# Antibody substitutions against a bacterial glycogen-binding domain

The target is a bacterial AMP-activated protein kinase glycogen-binding domain-containing protein.

Target sequence: MATHNAGKKKVVFSCKANPGDEVFIAGSFNDWEPAAIPLVDEKGDGNFQKTLFLPKGRHEYKFVINGVWSLDTSCPEWTSNGMGSLNSVIDVQ

Starting antibody Fv, numbered sequentially along each chain: VH: EVKLQESGGGLVQPGGSLKLSCATSGFTFDEHAMYWVRQTPEKRLEWVAYISNDGDYTYYPDTVKGRFTISRDNAKNTLYLQMSRLKSEDTAMYYCARVLQYYFLDYWGQGTTVTVSS VL: DIVLTQSPSSLSASLGDTITITCHASQNVEQLLSWYQQKPGNIPKLLIYKTSTLQTGVPSRFSGSGSGTGFTLTISSLQPEDIATYYCQQGRYLSVTFGGGTKLEIK

Structure prediction before any mutation:
Amino acid sequence: MATHNAGKKKVVFSCKANPGDEVFIAGSFNDWEPAAIPLVDEKGDGNFQKTLFLPKGRHEYKFVINGVWSLDTSCPEWTSNGMGSLNSVIDVQ
Amino acid sequence: EVKLQESGGGLVQPGGSLKLSCATSGFTFDEHAMYWVRQTPEKRLEWVAYISNDGDYTYYPDTVKGRFTISRDNAKNTLYLQMSRLKSEDTAMYYCARVLQYYFLDYWGQGTTVTVSS
Amino acid sequence: DIVLTQSPSSLSASLGDTITITCHASQNVEQLLSWYQQKPGNIPKLLIYKTSTLQTGVPSRFSGSGSGTGFTLTISSLQPEDIATYYCQQGRYLSVTFGGGTKLEIK
Repeated sequence: MATHNAGKKKVVFSCKANPGDEVFIAGSFNDWEPAAIPLVDEKGDGNFQKTLFLPKGRHEYKFVINGVWSLDTSCPEWTSNGMGSLNSVIDVQ
Repeated sequence: EVKLQESGGGLVQPGGSLKLSCATSGFTFDEHAMYWVRQTPEKRLEWVAYISNDGDYTYYPDTVKGRFTISRDNAKNTLYLQMSRLKSEDTAMYYCARVLQYYFLDYWGQGTTVTVSS
Repeated sequence: DIVLTQSPSSLSASLGDTITITCHASQNVEQLLSWYQQKPGNIPKLLIYKTSTLQTGVPSRFSGSGSGTGFTLTISSLQPEDIATYYCQQGRYLSVTFGGGTKLEIK
């Protein structure tokens, strides 16, 4: 049991991709490590999900799909990363 | 202090095998994905293998797929590269490298030389 | 694979000069580009990641800029210890690729 879940909020991330894809999430909360947090397509229909427990506040993230860093296009809020692309943002209440 | 040290290189005939090791210290090894990257005699840098933090996801370029196997022992803080059916084109200095973020490589080992020659 | 084309392939400059090295990516890599320095006989050393972020311990006379497909490494106030080959590397794709290198000499 991770002692770091105290004071954190449950957040469910979803990513639509192709069945058989390898999908990860990375962001400010894990220092952008590309393959540390896999998402699971439990039904095999391309709906990948992962539950994280995150501290309150703003977090930036992306998905890594088949080794390619990608924006979460389903996220309602984006922020410029100064590179001509957007990171997805979640503000954990 | 972060340290990476490769070993196991040497002279081998075409078709031969070698196993490289990379001993690591000074950081939490199982929190980092790792690469093997080689530098050819022409000084070109090329990735040859990638492994995730826990070892569950491995990837290779087509040039070595099926011949090279990356693995890790997180209890021993050691990364490995098993090389088989070696070709003259595999002659290079082999580095292990730590992933910083995204796919950037912040610490590189000292390298171990592999020479494939008849 | 993403092809990175560095220019020039070699460069000769004087102490105190400001020099620039360019790296062109065959596809959009956003700002996920790094620069490495390899001094003669030594291993590669990370200088800059995410286009413009200096790695710890790198002198501020090194700087990077660019986005998408075009990137620049700038070295101001050139010093004798800057003799090296410089490589760019894209970090958007797991199948990382490196530029062909730029060999810097001090005349």

All structures and binding effects here were computed, not measured.

## Round 1

The first variant was VH p.Val99Thr / VL p.Leu94Ala / VL p.Val96Ile. VH Val99 packed against target Pro34, VL Leu94 against target Gly67 with a backbone hydrogen bond, and VL Val96 had no stable contact. Predicted affinity fell sharply. No reliable pose emerged, and no single substitution could be blamed.

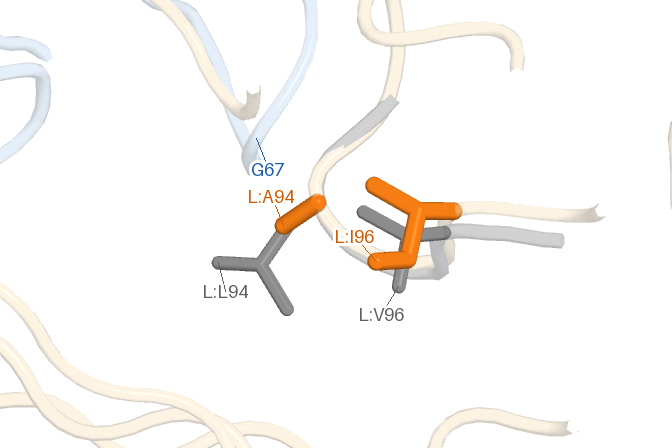
VL p.Leu94Ala / VL p.Val96Ile near target Gly67, with old side chains gray, new ones orange and target residues blue. Only one of the repeated predictions is pictured each time, with dashes for its possible hydrogen bonds; the description keeps to bonds found in a majority of the models.

## Round 2

VL p.Arg92Tyr changed a CDR-L3 residue whose backbone hydrogen-bonded to that of target Trp69. This was predicted to be harmful, leaving the pose uncertain. Tyrosine has the same backbone groups, so that bond alone does not explain the loss.

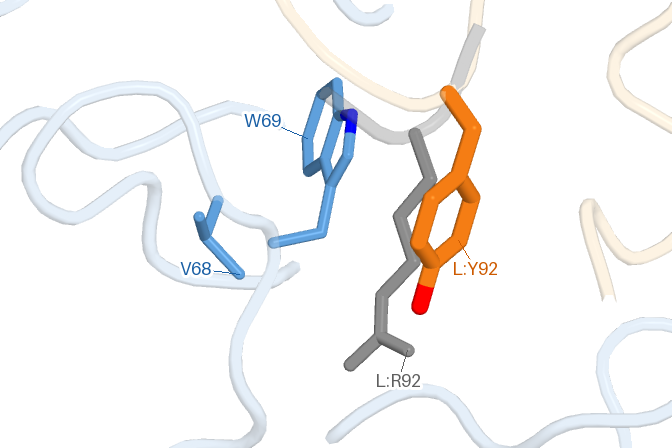
VL p.Arg92Tyr beside target Val68 and Trp69.

## Round 3

In VH p.Tyr50Glu / VL p.Gly91Ala / VL p.Arg92Gln, the original residues respectively grazed target Pro34 and Ala35, grazed target Trp69, and bonded to Trp69's backbone. Predicted binding weakened greatly, with no dependable placement. A charge facing nonpolar residues may have contributed, as may a disturbed CDR-L3.

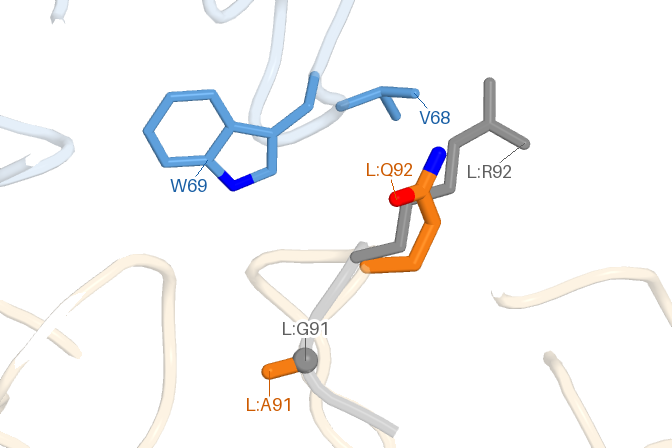
VL p.Gly91Ala / VL p.Arg92Gln near target Val68 and Trp69.

## Round 4

VL p.Gln31Arg replaced a CDR-L1 glutamine that rested on target Gly82 and hydrogen-bonded to its backbone. The prediction was strongly unfavorable, and the pose unresolved. A longer side chain may fit poorly against this loop.

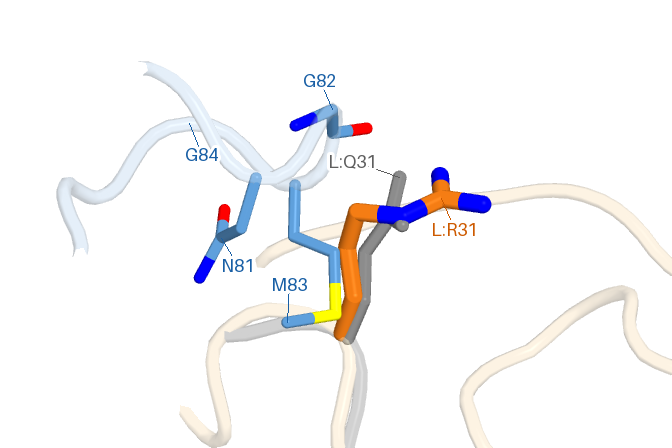
VL p.Gln31Arg overlaid on the earlier pose, near target Asn81 to Gly84.

## Round 5

VH p.Leu100Arg altered a CDR-H3 residue in slight contact with target Asp31 and Glu33. Predicted affinity fell. Arginine might seem suited to two acidic neighbors, but without a credible pose there was no evidence of a salt bridge.

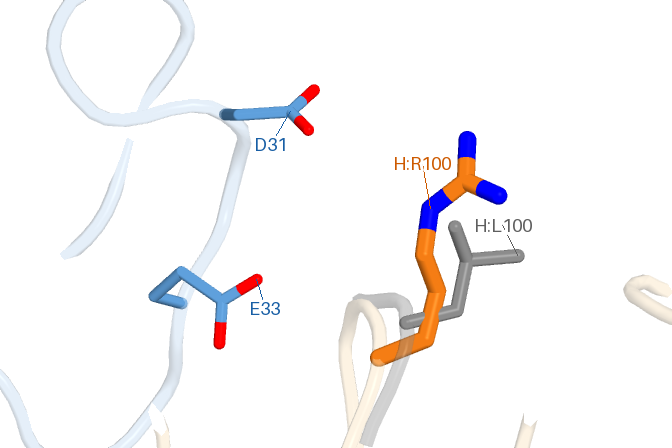
VH p.Leu100Arg beside target Asp31 and Glu33.

## Round 6

VH p.His32Tyr enlarged a CDR-H1 residue that brushed target Glu33. It was predicted to be very harmful, and docking became uncertain. So slight an original contact does not account for this.

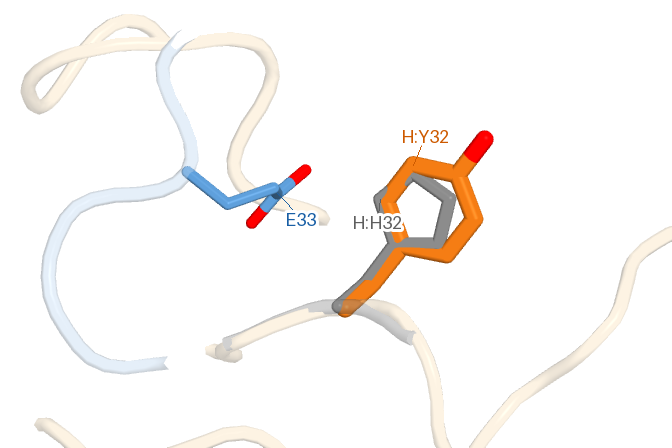
VH p.His32Tyr overlaid on the earlier pose, near target Glu33.

## Round 7

VH p.Tyr103Ile replaced a CDR-H3 ring that packed against target Pro34, Gly67 and Trp69 and hydrogen-bonded to Gly67's backbone. Modelled binding weakened, with no trustworthy pose. A branched side chain probably covers proline and tryptophan less well than a flat ring.

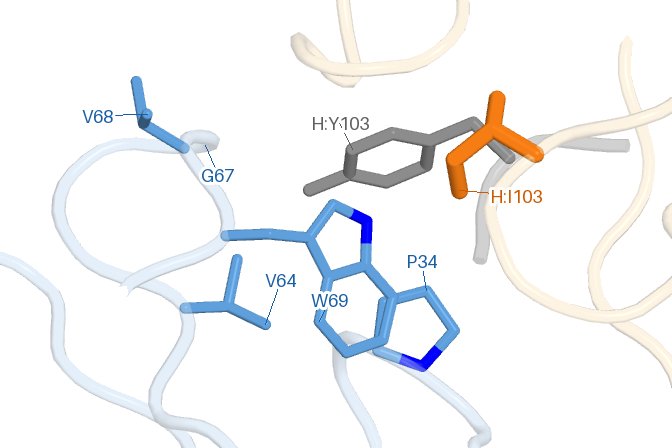
VH p.Tyr103Ile among target Pro34, Gly67 and Trp69.

## Round 8

VH p.Tyr57Phe removed the hydroxyl from a CDR-H2 residue lying against target Glu22 and Phe24. Predicted affinity dropped steeply. The complex could not be placed reliably, and since the tyrosine had shown only packing contacts, the cause was unclear.

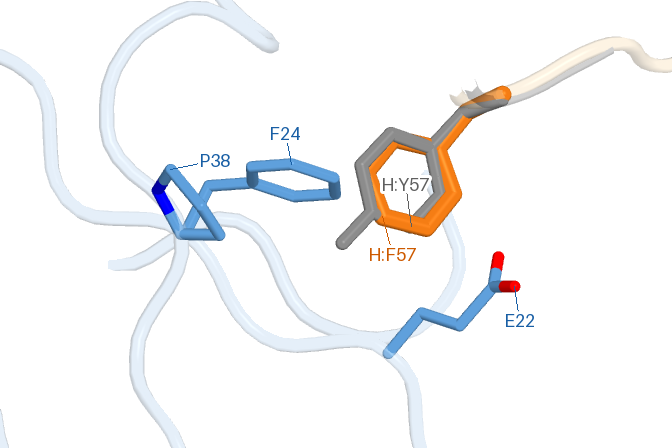
VH p.Tyr57Phe overlaid on the earlier pose, near target Glu22 and Phe24.

## Round 9

VH p.Val99Thr / VH p.Leu100Ala / VL p.Gln31Met changed residues touching, respectively, target Pro34, the Asp31 and Glu33 pair (lightly), and Gly82. The combination was predicted to be highly harmful and gave no convincing pose. Methionine is long, like round 4's arginine, but either VH substitution could also have been responsible.

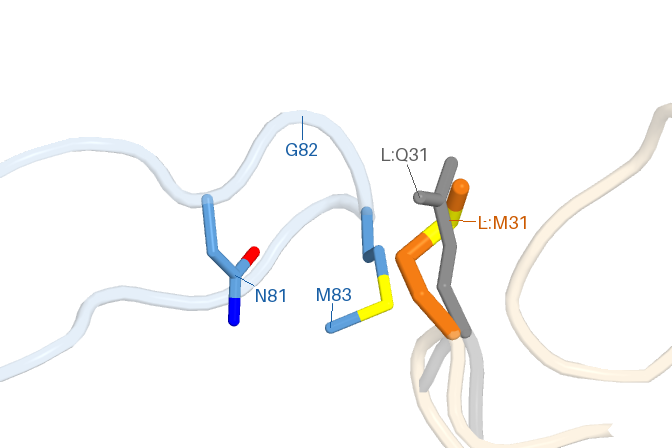
VL p.Gln31Met overlaid on the earlier pose, near target Asn81, Gly82 and Met83.

## Round 10

Next came VH p.Ala33Arg / VH p.Tyr57Arg / VH p.Leu100Asn. VH Ala33 skimmed target Glu33, VH Tyr57 lay on target Glu22 and Phe24, and VH Leu100 skimmed target Asp31 and Glu33. Predicted affinity fell far, and the pose was doubtful. Crowding or lost aromatic packing may have outweighed any charge attraction.

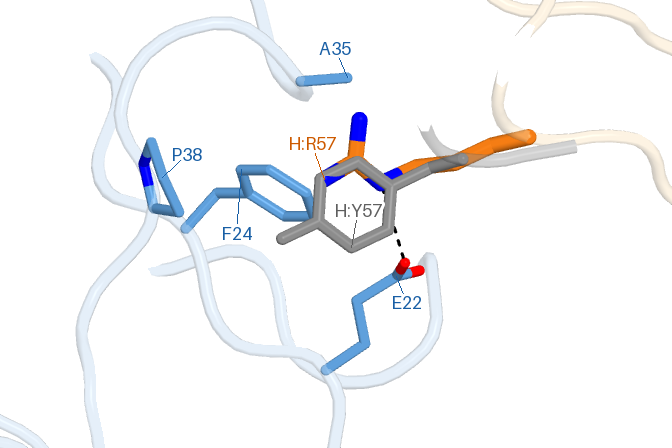
VH p.Tyr57Arg near target Glu22 and Phe24.

## Round 11

VH p.Tyr57Arg / VH p.Tyr103Ser / VL p.Leu94Tyr replaced residues packed, in that order, against target Glu22 and Phe24; Pro34, Gly67 and Trp69; and Gly67. A large loss of binding was predicted, with no settled arrangement. Removing two interface rings was a plausible cause, though the added VL bulk could also have mattered.

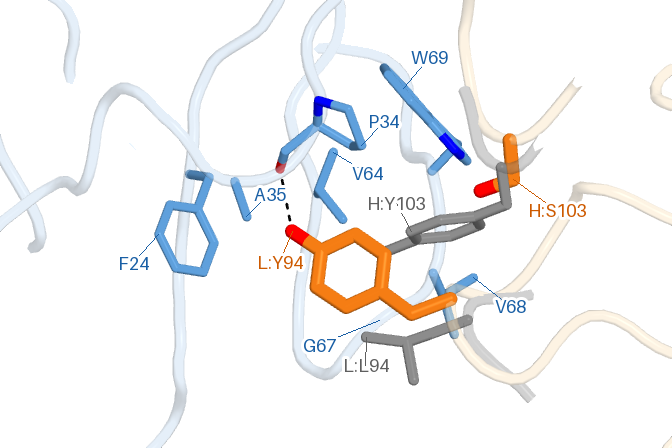
VH p.Tyr103Ser / VL p.Leu94Tyr near target Pro34, Gly67 and Trp69.

## Round 12

VH p.Tyr103Phe kept the ring that met target Pro34 and Trp69 but removed the hydroxyl bonded to target Gly67's backbone. It was predicted to be harmful, and the pose was unreliable. That hydrogen bond may have mattered in this sequence background.

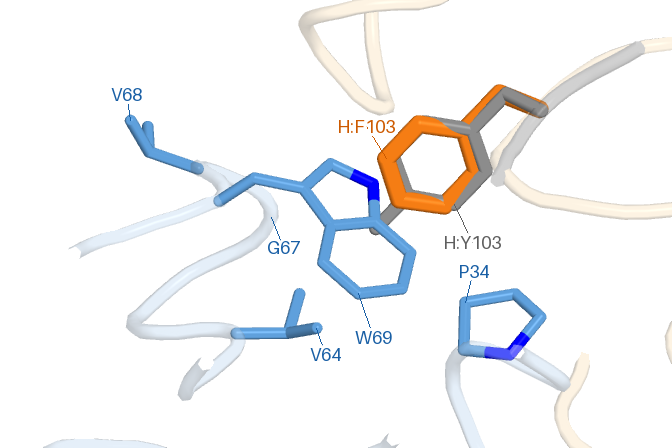
VH p.Tyr103Phe among target Pro34, Gly67 and Trp69.

## Round 13

VL p.Gly91Asn added a side chain where glycine had just reached target Trp69. Predicted affinity plunged, and no firm pose was found. Together with round 3, this suggested that CDR-L3 may need glycine's small size or flexibility here.

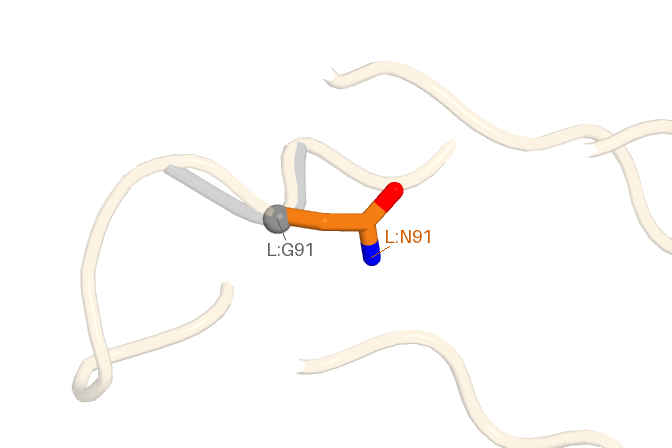
VL p.Gly91Asn overlaid on the earlier pose, with no target residue close enough to draw.

## Round 14

VL p.Glu30Leu replaced a glutamate that formed a salt bridge with target Lys62 and both touched and hydrogen-bonded to target Ser85. The predicted harm was severe, leaving no clear binding mode. Leucine can make neither polar interaction, which likely explained the loss.

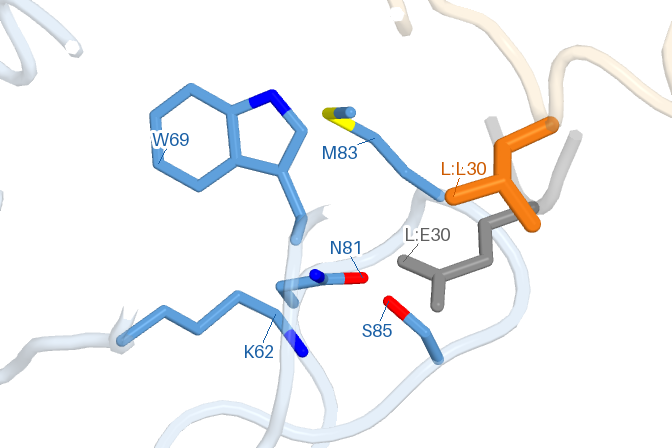
VL p.Glu30Leu near target Lys62 and Ser85.

## Round 15

VL p.Tyr93Ser shrank a CDR-L3 residue that leaned on target Val68. Predicted affinity rose, and this variant replaced the starting antibody as the best design so far.

Serine only grazed target Gly67 and Val68. However, VL Arg92 now packed against Val68, while VL Gln31 touched target Gly84 and hydrogen-bonded to target Met83's backbone. Packing was lost between VH Tyr57 and target Glu22, VH Val99 and target Pro34, and VL Ser67 and target Met83. Removing the ring perhaps let the VL loops settle more comfortably.

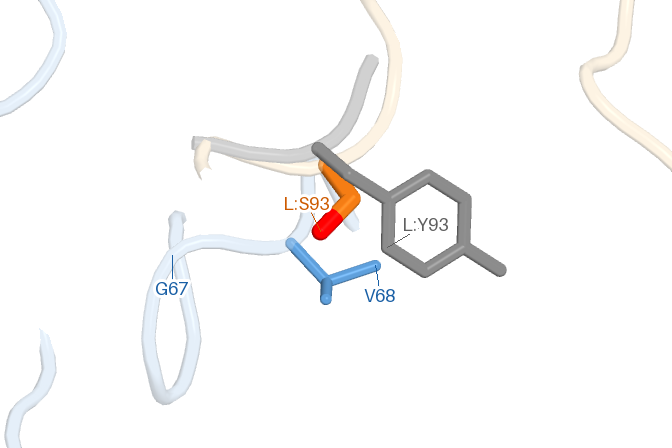
VL p.Tyr93Ser beside target Gly67 and Val68.

## Round 16

VH p.Ala33Gly, added to that design, trimmed a CDR-H1 residue in marginal contact with target Glu33. It was predicted to be helpful and was carried forward. The glycine's backbone hydrogen-bonded to target Glu33, possibly because losing the methyl group allowed a closer approach.

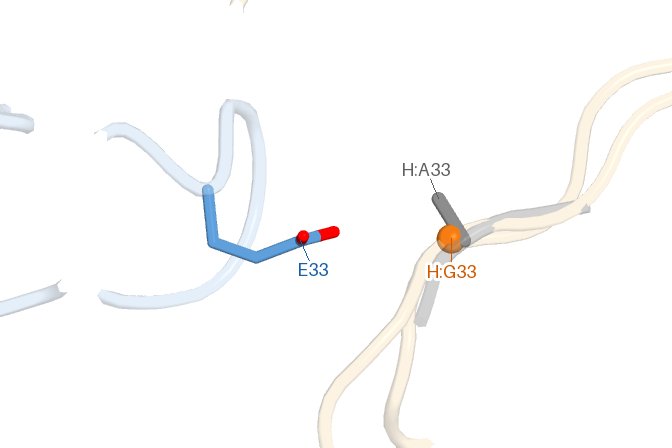
VH p.Ala33Gly beside target Glu33.

## Round 17

VH p.Ser52Asn / VH p.Tyr103Phe / VL p.Gln31Gly was made on the best design so far. VH Ser52 brushed target Ala35, VH Tyr103 held its contacts with target Pro34, Gly67 and Trp69, and VL Gln31 no longer had a stable partner. Predicted affinity rose greatly, and all three were kept.

VH Asn52 packed against target Ala35 and hydrogen-bonded to its backbone. VH Phe103 retained target Pro34 and Trp69 but lost Gly67, and VL Gly31 lightly touched target Met83. VH Asn53 gained packing with target Ala36 and VH Tyr57 regained target Glu22, while VL Arg92 left target Val68.

Better CDR-H2 contact may have contributed, but no substitution could be credited individually. VH p.Tyr103Phe, predicted to be harmful alone in round 12, was either offset by its companions or better suited to this background.

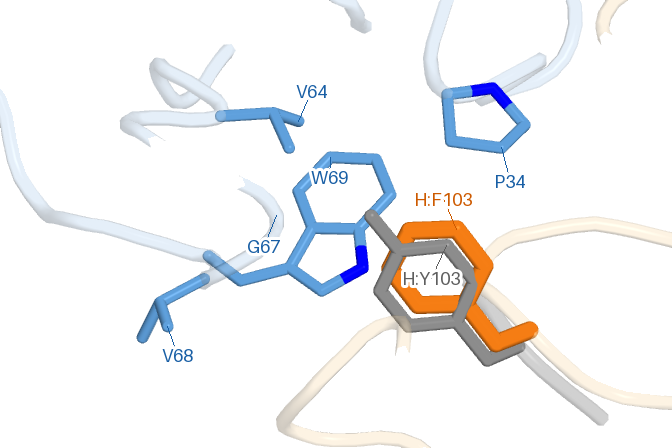
VH p.Tyr103Phe near target Pro34, Gly67 and Trp69.

## What the predictions favor

The overall best design came from round 17, with a confidently modelled interface and far stronger predicted binding than the start. It carried VH p.Ala33Gly / VH p.Ser52Asn / VH p.Tyr103Phe / VL p.Gln31Gly / VL p.Tyr93Ser.

Its sequence: VH: EVKLQESGGGLVQPGGSLKLSCATSGFTFDEHGMYWVRQTPEKRLEWVAYINNDGDYTYYPDTVKGRFTISRDNAKNTLYLQMSRLKSEDTAMYYCARVLQYFFLDYWGQGTTVTVSS VL: DIVLTQSPSSLSASLGDTITITCHASQNVEGLLSWYQQKPGNIPKLLIYKTSTLQTGVPSRFSGSGSGTGFTLTISSLQPEDIATYYCQQGRSLSVTFGGGTKLEIK

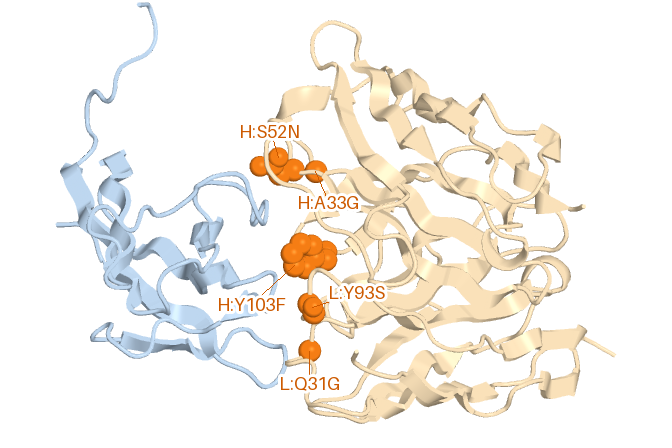
The whole final complex, with the target pale blue, the antibody pale orange and changed side chains as orange spheres.

The predictions favor aromatic rings at VH 102 and 103 against target Trp32, Pro34 and Trp69, and tyrosines at VH 57 and 59 by target Glu22, with VH Tyr57 also covering Phe24. They favor an acidic side chain at VL 30 for target Lys62 and Ser85. Backbone hydrogen bonds from VH Tyr102, VL Arg92 and VL Leu94 to target Trp32, Trp69 and Gly67 persisted from start to finish and appear worth preserving.

Small residues were preferred at VH 33, beside target Glu33, and at VL 91 and 93. Asparagine at VH 52, reaching target Ala35, and glycine at VL 31 were supported only in combination. The predictions argue against extra bulk at VH 32 or VL 31, replacing VH Tyr57 or VL Arg92, losing the ring at VH 103, and adding arginine merely because an acidic target residue is nearby.